# Tuning a nanobody against a Bacillales LXG domain protein

A methionine lies among the helices of an LXG domain-containing protein from Bacillales, in a hydrophobic patch that has polar and acidic neighbors. This patch is the target of the nanobody followed here. All structures and outcomes are computed, so read every change in binding as a prediction rather than a measurement.

Target sequence: MEQQIHIMKRTLELSDTMGEALNHIKTQINEGHIENTIQLANDTMTAFVSIIQSMKAFLEELPANQIEIYTDTLVRSFDALITAYEQQQTGKILEILQFNVLPAYKNWRMELRKQLGPYIIS

Starting nanobody: QVQLVESGGGMVQPGGSLRLSCAASGRFILFFYMSWVRRAPGKGPEWVSYISNLGDSTDYADSVKGRFTISRDNAKNTLYLQMNSLKPEDTALYYCARHRNIYSPGGLDIWGQGTQVTVSS

Here is the predicted structure of the unmutated complex.
Amino acid sequence: MEQQIHIMKRTLELSDTMGEALNHIKTQINEGHIENTIQLANDTMTAFVSIIQSMKAFLEELPANQIEIYTDTLVRSFDALITAYEQQQTGKILEILQFNVLPAYKNWRMELRKQLGPYIIS
Amino acid sequence: QVQLVESGGGMVQPGGSLRLSCAASGRFILFFYMSWVRRAPGKGPEWVSYISNLGDSTDYADSVKGRFTISRDNAKNTLYLQMNSLKPEDTALYYCARHRNIYSPGGLDIWGQGTQVTVSS
């Protein structure tokens, strides 16, 4: 139980860092610095993979929730974002980030905080 | 543009070993499942092995289990196939390929040019 609470805390911290990174990517693209965002996008998706892996430690023990549904939605939005980066379509990258990735991230983060928050009170 | 380039093929006697490499130029390749597929002369493609994006899940065709080992080095964007105890029936053009979806297996959407492996006396 003590290890699961630590993993839950780290999960929320990483999820917040992802949001900061996504907003910074958006800002950099709007300022015309898209090449500067590729590594940060990579790092954001790496954090997301780490969170998915970490959730295996506690997810089945949570009551009924929507974490997996919102995780799948965010996965698909990152898939679309990668395609736009690979095609070097700057306008499409910004569109997907604003209208697919960020909304999916917000719903996912909100569900994570709802489900994990009660366990993390110390 | 994503490109996959295989290397390490060659001629080897039965019982020998080869290590194939696949260099990926994609900036996001580490998020994809990757596969090795082979095509023997006069035959269609035969799936050989896959590895998950993290490298923590692998599987093999029955014909190569115990003899071949798939691995990846995500820091180098490189996929490997260690082939031991090679047999004449392993003679084929070997391709690396990327699965269509991140974080999960799927159909194969990007292929390399292939590297020839020939096992003969």
């Amino acid at each position: 139980m003590e290890q699961q609470i630590h993993i839950m805390k780290r999960t929320l911290e990483l999820s917040d860092t992802m949001g900061e990174a996504l907003n910074h990517i958006k800002t950099q693209i709007n300022e015309g610095h898209i090449e500067n965002t590729i590594q940060l996008a990579n790092d954001t998706m790496t954090a997301f993979v780490s969170i998915i892996q970490s959730m295996k430690a506690f997810l089945e023990e949570l009551p009924a929730n929507q974490i997996e549904i919102y995780t799948d939605t965010l996965v698909r939005s990152f898939d679309a974002l990668i395609t736009a980066y690979e095609q070097q379509q700057t306008g499409k990258i910004l569109e997907i980030l604003q209208f697919n990735v960020l909304p999916a991230y917000k719903n996912w983060r909100m569900e994570l905080r709802k489900q994990l928050g009660p366990y993390i009170i110390s | 543009q994503v490109q996959l380039v295989e290397s390490g093929g060659g001629m080897v006697q039965p019982g020998g070993s080869l290590r194939l490499s696949c260099a990926a130029s994609g900036r996001f390749i580490l998020f994809f499942y990757m596969s090795w597929v082979r095509r023997a002369p006069g035959k269609g493609p035969e799936w050989v092995s896959y590895i998950s994006n993290l490298g923590d899940s692998t599987d093999y065709a029955d014909s190569v289990k115990g003899r071949f080992t798939i691995s990846r080095d995500n820091a180098k964007n490189t996929l490997y196939l260690q082939m031991n105890s090679l047999k004449p029936e392993d003679t084929a053009l070997y391709y690396c390929a990327r699965h269509r979806n991140i974080y999960s297996p799927g159909g194969l959407d990007i292929w390399g040019q292939g590297t020839q492996v020939t096992v003969s006396s």

Numbering runs sequentially along each chain, without an antibody scheme. At the start, the nanobody's CDR1 loop sets R27, F28, F31 and F32 against a target surface that includes I38, N42, M45 and I82. From CDR2, L54 and D56 reach target Q53. In CDR3, I102 and Y103 cover the area around target V75, while R98 pairs with target E86, which framework residue V2 also touches.

## 1. N101->Y

The first variant puts tyrosine in place of CDR3 residue N101, which only grazes target D79. It is predicted to bind better and becomes the best design so far. The tyrosine rests against D79, suggesting that a ring offers more contact surface here than a short amide.

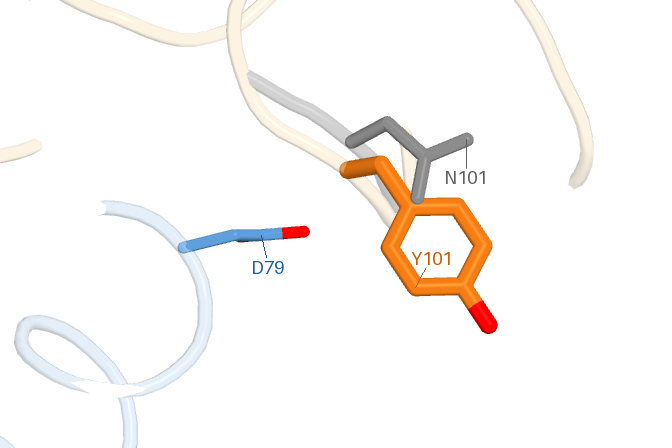
N101->Y beside target D79, with the old side chain in gray, the new one in orange and the target in blue. These views use one predicted model apiece and draw its polar contacts as dashes; the text goes by what most predictions agree on, which may be fewer bonds.

## 2. R27->H

In the best design so far, R27 of CDR1 lies against target I38, hydrogen bonds to Q39 and makes a backbone hydrogen bond to N42. With histidine there, predicted binding is far worse, so arginine stays. The model cannot place this variant reliably on the target. Histidine is shorter and mostly uncharged, so lost reach or charge may be responsible.

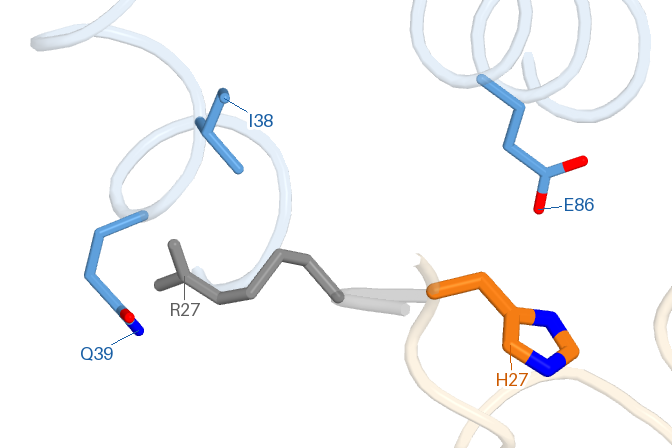
R27->H laid onto the earlier design's pose, with target I38, Q39 and E86.

## 3. F31->M

Methionine replaces F31, a CDR1 ring that spans target N42, M45, T46 and V49. The variant is predicted to bind far worse and is dropped. The new side chain keeps M45 and T46 and reaches target I82, but loses N42 and V49. A flexible chain probably covers this stretch of helix less well than a broad, rigid ring, even though both are hydrophobic.

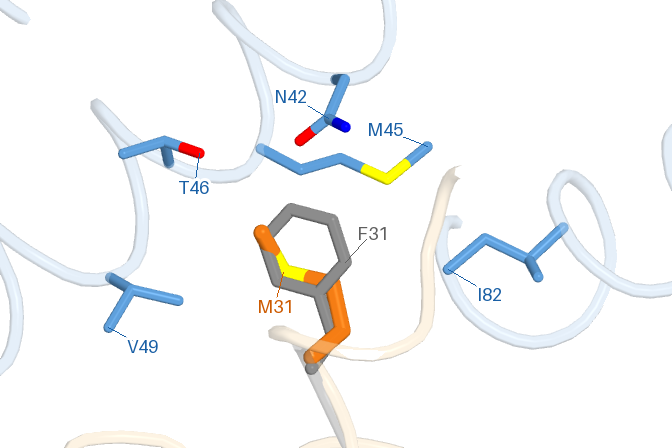
F31->M among target N42, M45, T46, V49 and I82.

## 4. L54->Y

L54 in CDR2 touches target V49 and Q53. Changing it to tyrosine leaves predicted binding about the same, and leucine is retained. Tyrosine meets the same residues, so its extra bulk and hydroxyl appear to be tolerated without adding anything useful.

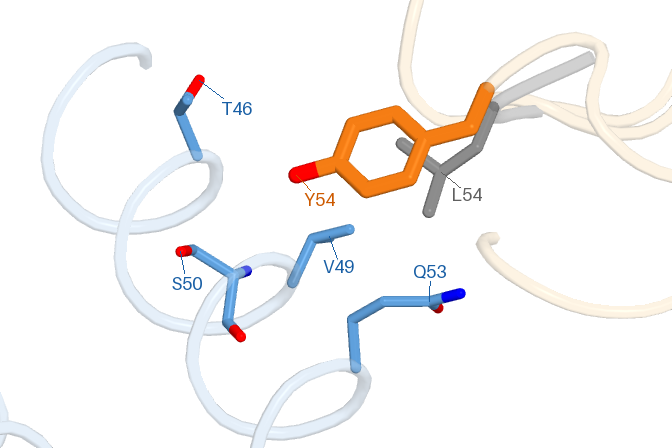
L54->Y near target T46, V49, S50 and Q53.

## 5. R27->F

This variant puts phenylalanine at binder position 27, where arginine contacts target I38, Q39 and N42. It is predicted to bind far worse, and R27 remains. No dependable binding arrangement emerges. A ring could in principle cover I38, so the result hints that hydrophobic contact alone cannot replace a long, charged side chain.

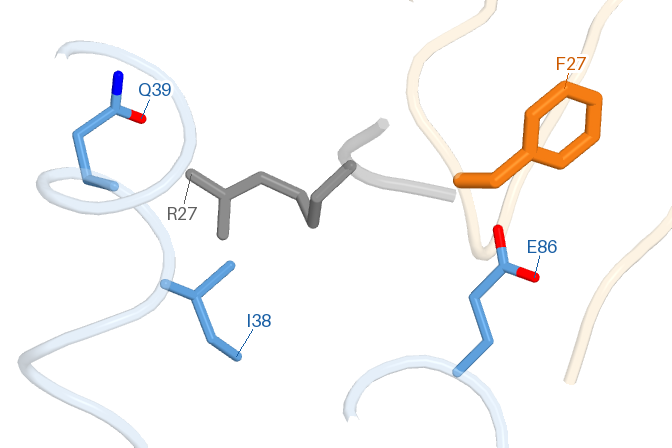
R27->F laid onto the earlier design's pose, with target I38, Q39 and E86.

## 6. Y103->L

Leucine replaces Y103 of CDR3, which in the best design so far sits against target V49, I52 and V75. This variant is predicted to bind far better, and L103 is carried forward alongside Y101.

Leucine keeps V49 and V75 but gives up I52, so the contacts alone do not explain the gain. One possibility is that a compact aliphatic group fits between the valines more comfortably than a long ring with a polar tip. Touching more of the target need not mean fitting it better.

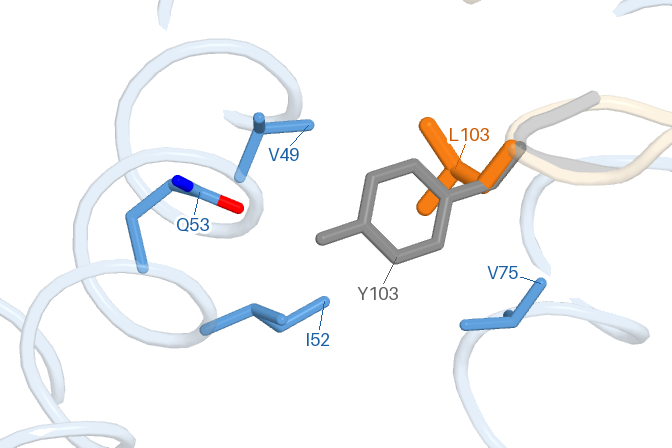
Y103->L among target V49, I52, Q53 and V75.

## 7. S57->D

S57 in CDR2 has no consistent contact with the target, and here it becomes aspartate. Predicted binding is essentially unchanged, so serine stays. The aspartate finds no lasting partner either, which is probably why the added negative charge matters so little.

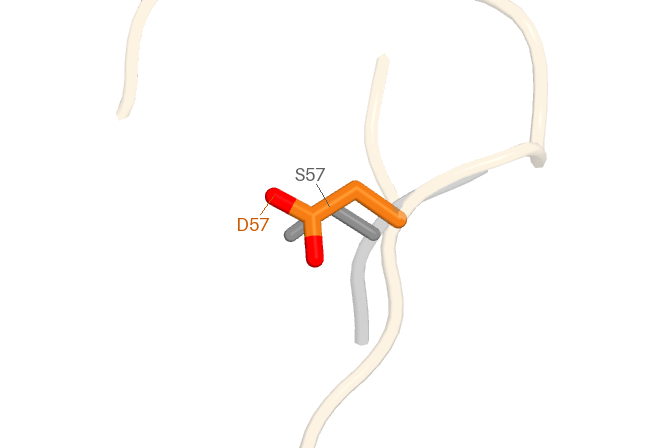
S57->D, with no target residue close enough to be drawn.

## 8. R27->S

The nanobody's R27 now lies on target I38 and keeps its backbone hydrogen bond to N42, without the earlier bond to Q39. Serine in its place is predicted to bind far worse and is not kept. The modeled complex is too uncertain to yield contacts. Serine has the same backbone groups as arginine, so the loss likely traces to the side chain, which may both cover I38 and help position the loop.

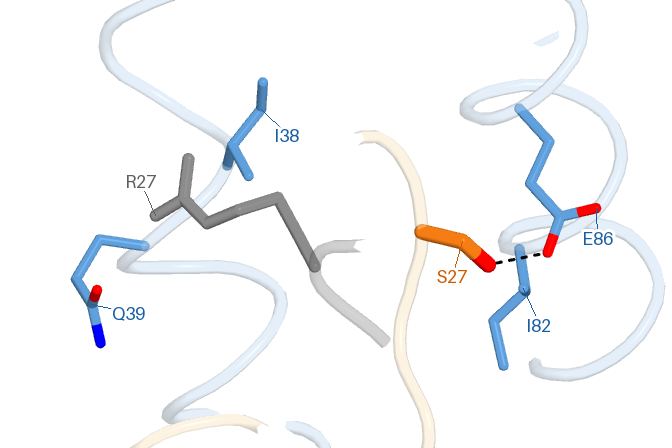
R27->S with target I38, Q39, I82 and E86.

## 9. R27->F

Phenylalanine is tried at position 27 in the design that now carries L103, replacing the arginine that contacts target I38 and N42. Once again the prediction is far worse binding, and arginine is retained. The variant has no trustworthy placement on the target. With histidine, serine and phenylalanine all faring poorly, the position seems to need arginine's length, its charge or both.

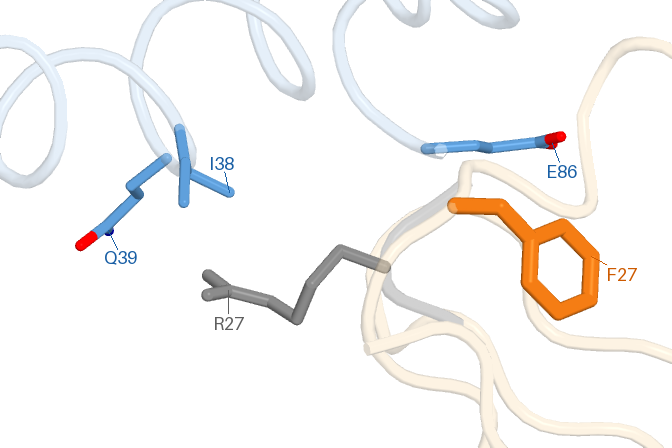
R27->F with target I38, Q39 and E86.

## 10. L30->N

Asparagine replaces L30, a CDR1 residue that only brushes target N42 and T46. The variant is predicted to bind better, and N30 joins Y101 and L103 in the best design so far. The new residue hydrogen bonds to N42. Leucine and asparagine are similar in size, so the gain plausibly comes from matching a polar part of the target with a polar partner.

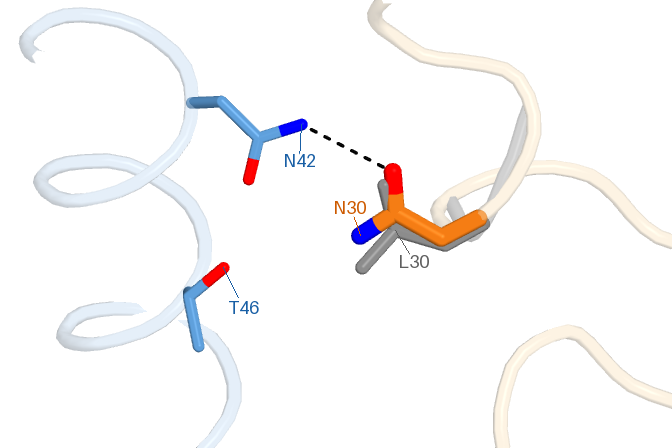
L30->N beside target N42 and T46.

## 11. F28->L

F28 of CDR1 nestles among target I38, A41, N42, M45, I82 and Y85. With leucine substituted, the nanobody is predicted to bind far worse, so phenylalanine stays. The model settles on no reliable complex. The ring bridges residues from separate helical stretches of the target, and leucine is probably too small, or too differently shaped, to fill that space.

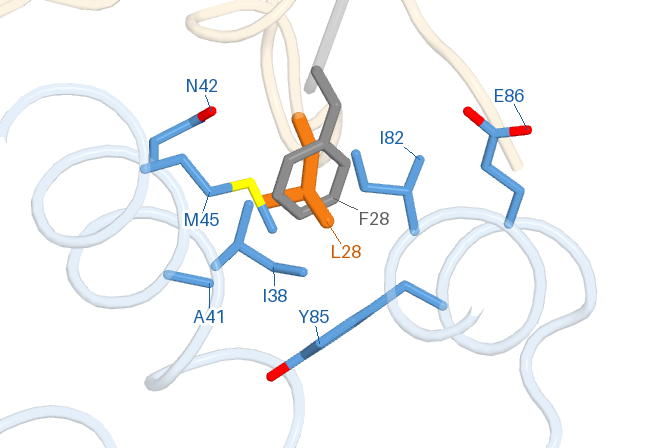
F28->L among target I38, A41, N42, M45, I82, Y85 and E86.

## 12. F28->D

Aspartate now replaces the same binder ring, in the pocket lined by target I38, M45, I82 and Y85. Binding is predicted to be far worse, and the substitution is discarded. Where this variant would sit is unclear. In the old position, aspartate would leave much of the pocket empty and bury a charge among largely nonpolar groups, both likely costs.

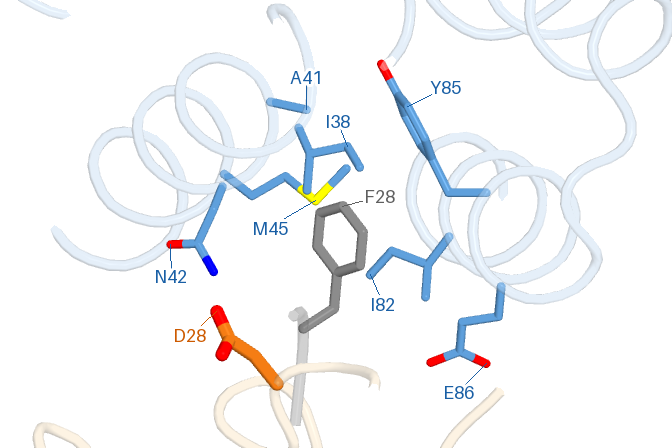
F28->D laid onto the earlier design's pose, with target residues including I38, M45, I82 and Y85.

## 13. F32->V

F32 in CDR1 leans on target I82, and this variant shortens it to valine. It is predicted to bind far worse, so F32 is kept.

Valine makes no persistent target contact, and the effects spread. Binder F28 loses target M45 and binder N30 loses its hydrogen bond to target N42, although binder I102 gains contact with M45. The F32 ring may therefore brace the rest of CDR1, a larger role than its own modest contact suggests.

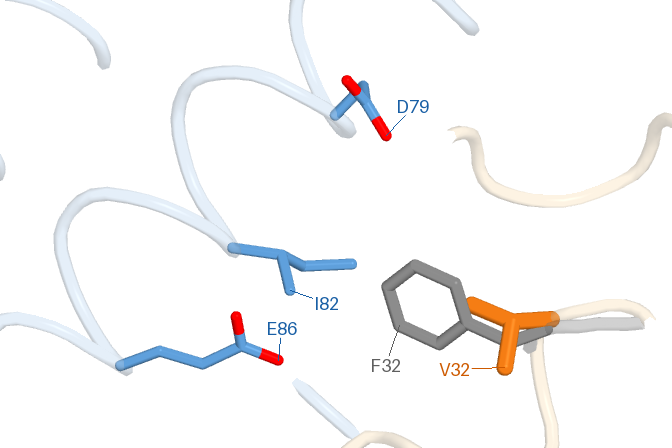
F32->V near target D79, I82 and E86.

## 14. Y101->H

Histidine replaces Y101 of CDR3, which by this stage only skims target D79. The two designs are predicted to bind about equally well, and tyrosine stays. Histidine both rests against D79 and hydrogen bonds to it. Either ring seems adequate here, perhaps because the new bond mostly replaces bonds to water and brings little net gain.

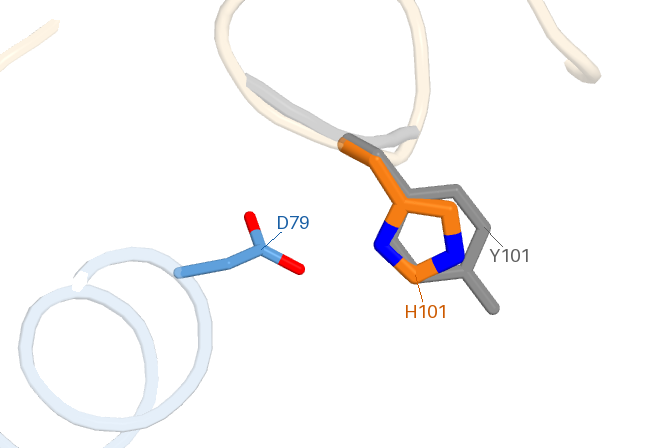
Y101->H beside target D79.

## 15. R98->N

R98 in CDR3 forms a salt bridge with target E86. The asparagine variant is predicted to bind far worse and is set aside. Its position on the target cannot be modeled with confidence. A short, neutral amide cannot supply the charge pairing with E86, which is the likeliest explanation.

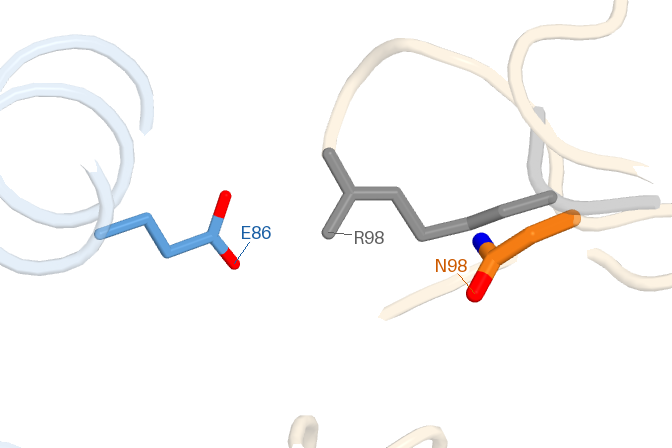
R98->N with target E86.

## 16. F31->V

Valine takes the place of binder F31, which still covers target N42, M45, T46 and V49. Far worse binding is predicted, and phenylalanine remains. No convincing arrangement of the complex results. Since neither flexible methionine nor small, branched valine can stand in, this surface probably calls for the breadth of an aromatic ring.

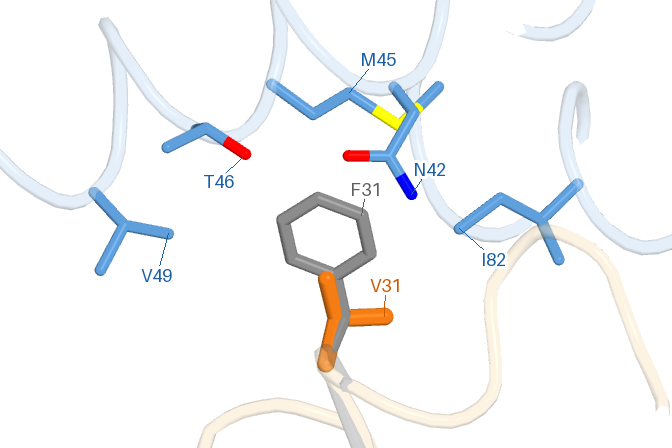
F31->V laid onto the earlier design's pose, with target N42, M45, T46, V49 and I82.

## 17. D56->N

D56 of CDR2, hydrogen bonded to target Q53 at the start, now touches it only lightly. Substituting asparagine makes no appreciable difference to predicted binding, so aspartate stays. Asparagine's contact with Q53 is just as faint, suggesting that the charge here contributes little.

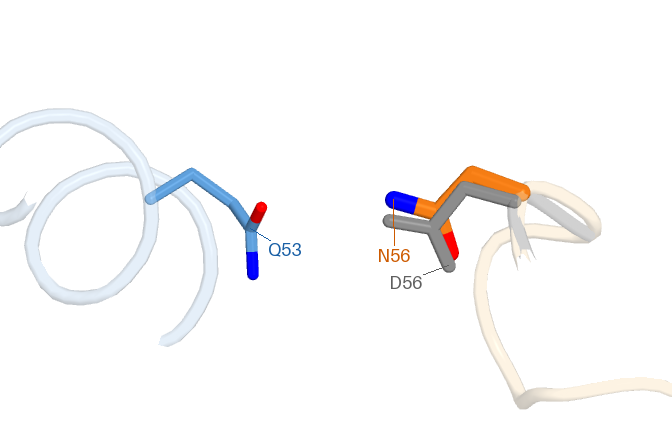
D56->N beside target Q53.

## The resulting design

The best design overall carries L30->N + N101->Y + Y103->L. It is predicted to bind far better than the starting nanobody, and its interface is modeled with confidence.

Final sequence: QVQLVESGGGMVQPGGSLRLSCAASGRFINFFYMSWVRRAPGKGPEWVSYISNLGDSTDYADSVKGRFTISRDNAKNTLYLQMNSLKPEDTALYYCARHRYILSPGGLDIWGQGTQVTVSS

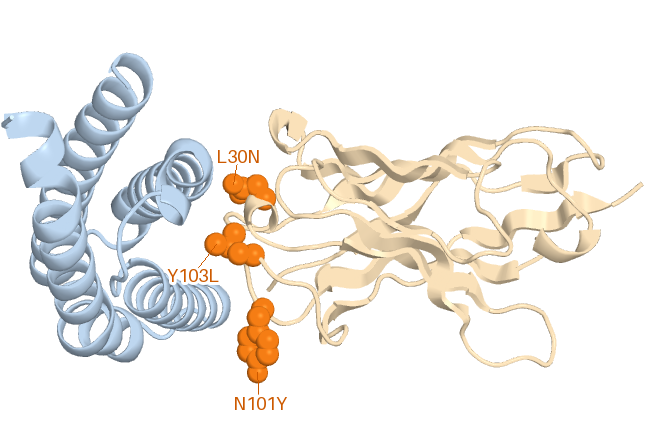
The whole final complex, with the target in pale blue, the binder in pale orange and the side chains that differ from the start as orange spheres.

## What this target wants from a binder

The predictions favor an aromatic core in CDR1. Binder F28 fills the pocket around target M45 and Y85, F31 covers the helix from target N42 to V49, and F32 meets target I82 while apparently supporting its neighbors. Arginine is favored at position 27, against target I38, and at position 98, paired with target E86.

In CDR3, the predictions prefer leucine to tyrosine at position 103, against target V49 and V75. Next to it, I102 contacts target V75, F78, D79 and I82, though no variant tests it. Near the target's polar residues, they favor a hydrogen-bonding asparagine at position 30 for N42, and a tyrosine or histidine at position 101 for D79.

The changes to avoid are trading the CDR1 phenylalanines for smaller, nonaromatic or charged side chains, and replacing either arginine. Every such variant tried is predicted to bind far worse. The CDR2 substitutions at positions 54, 56 and 57 leave predicted binding about the same, so that loop appears to allow more freedom.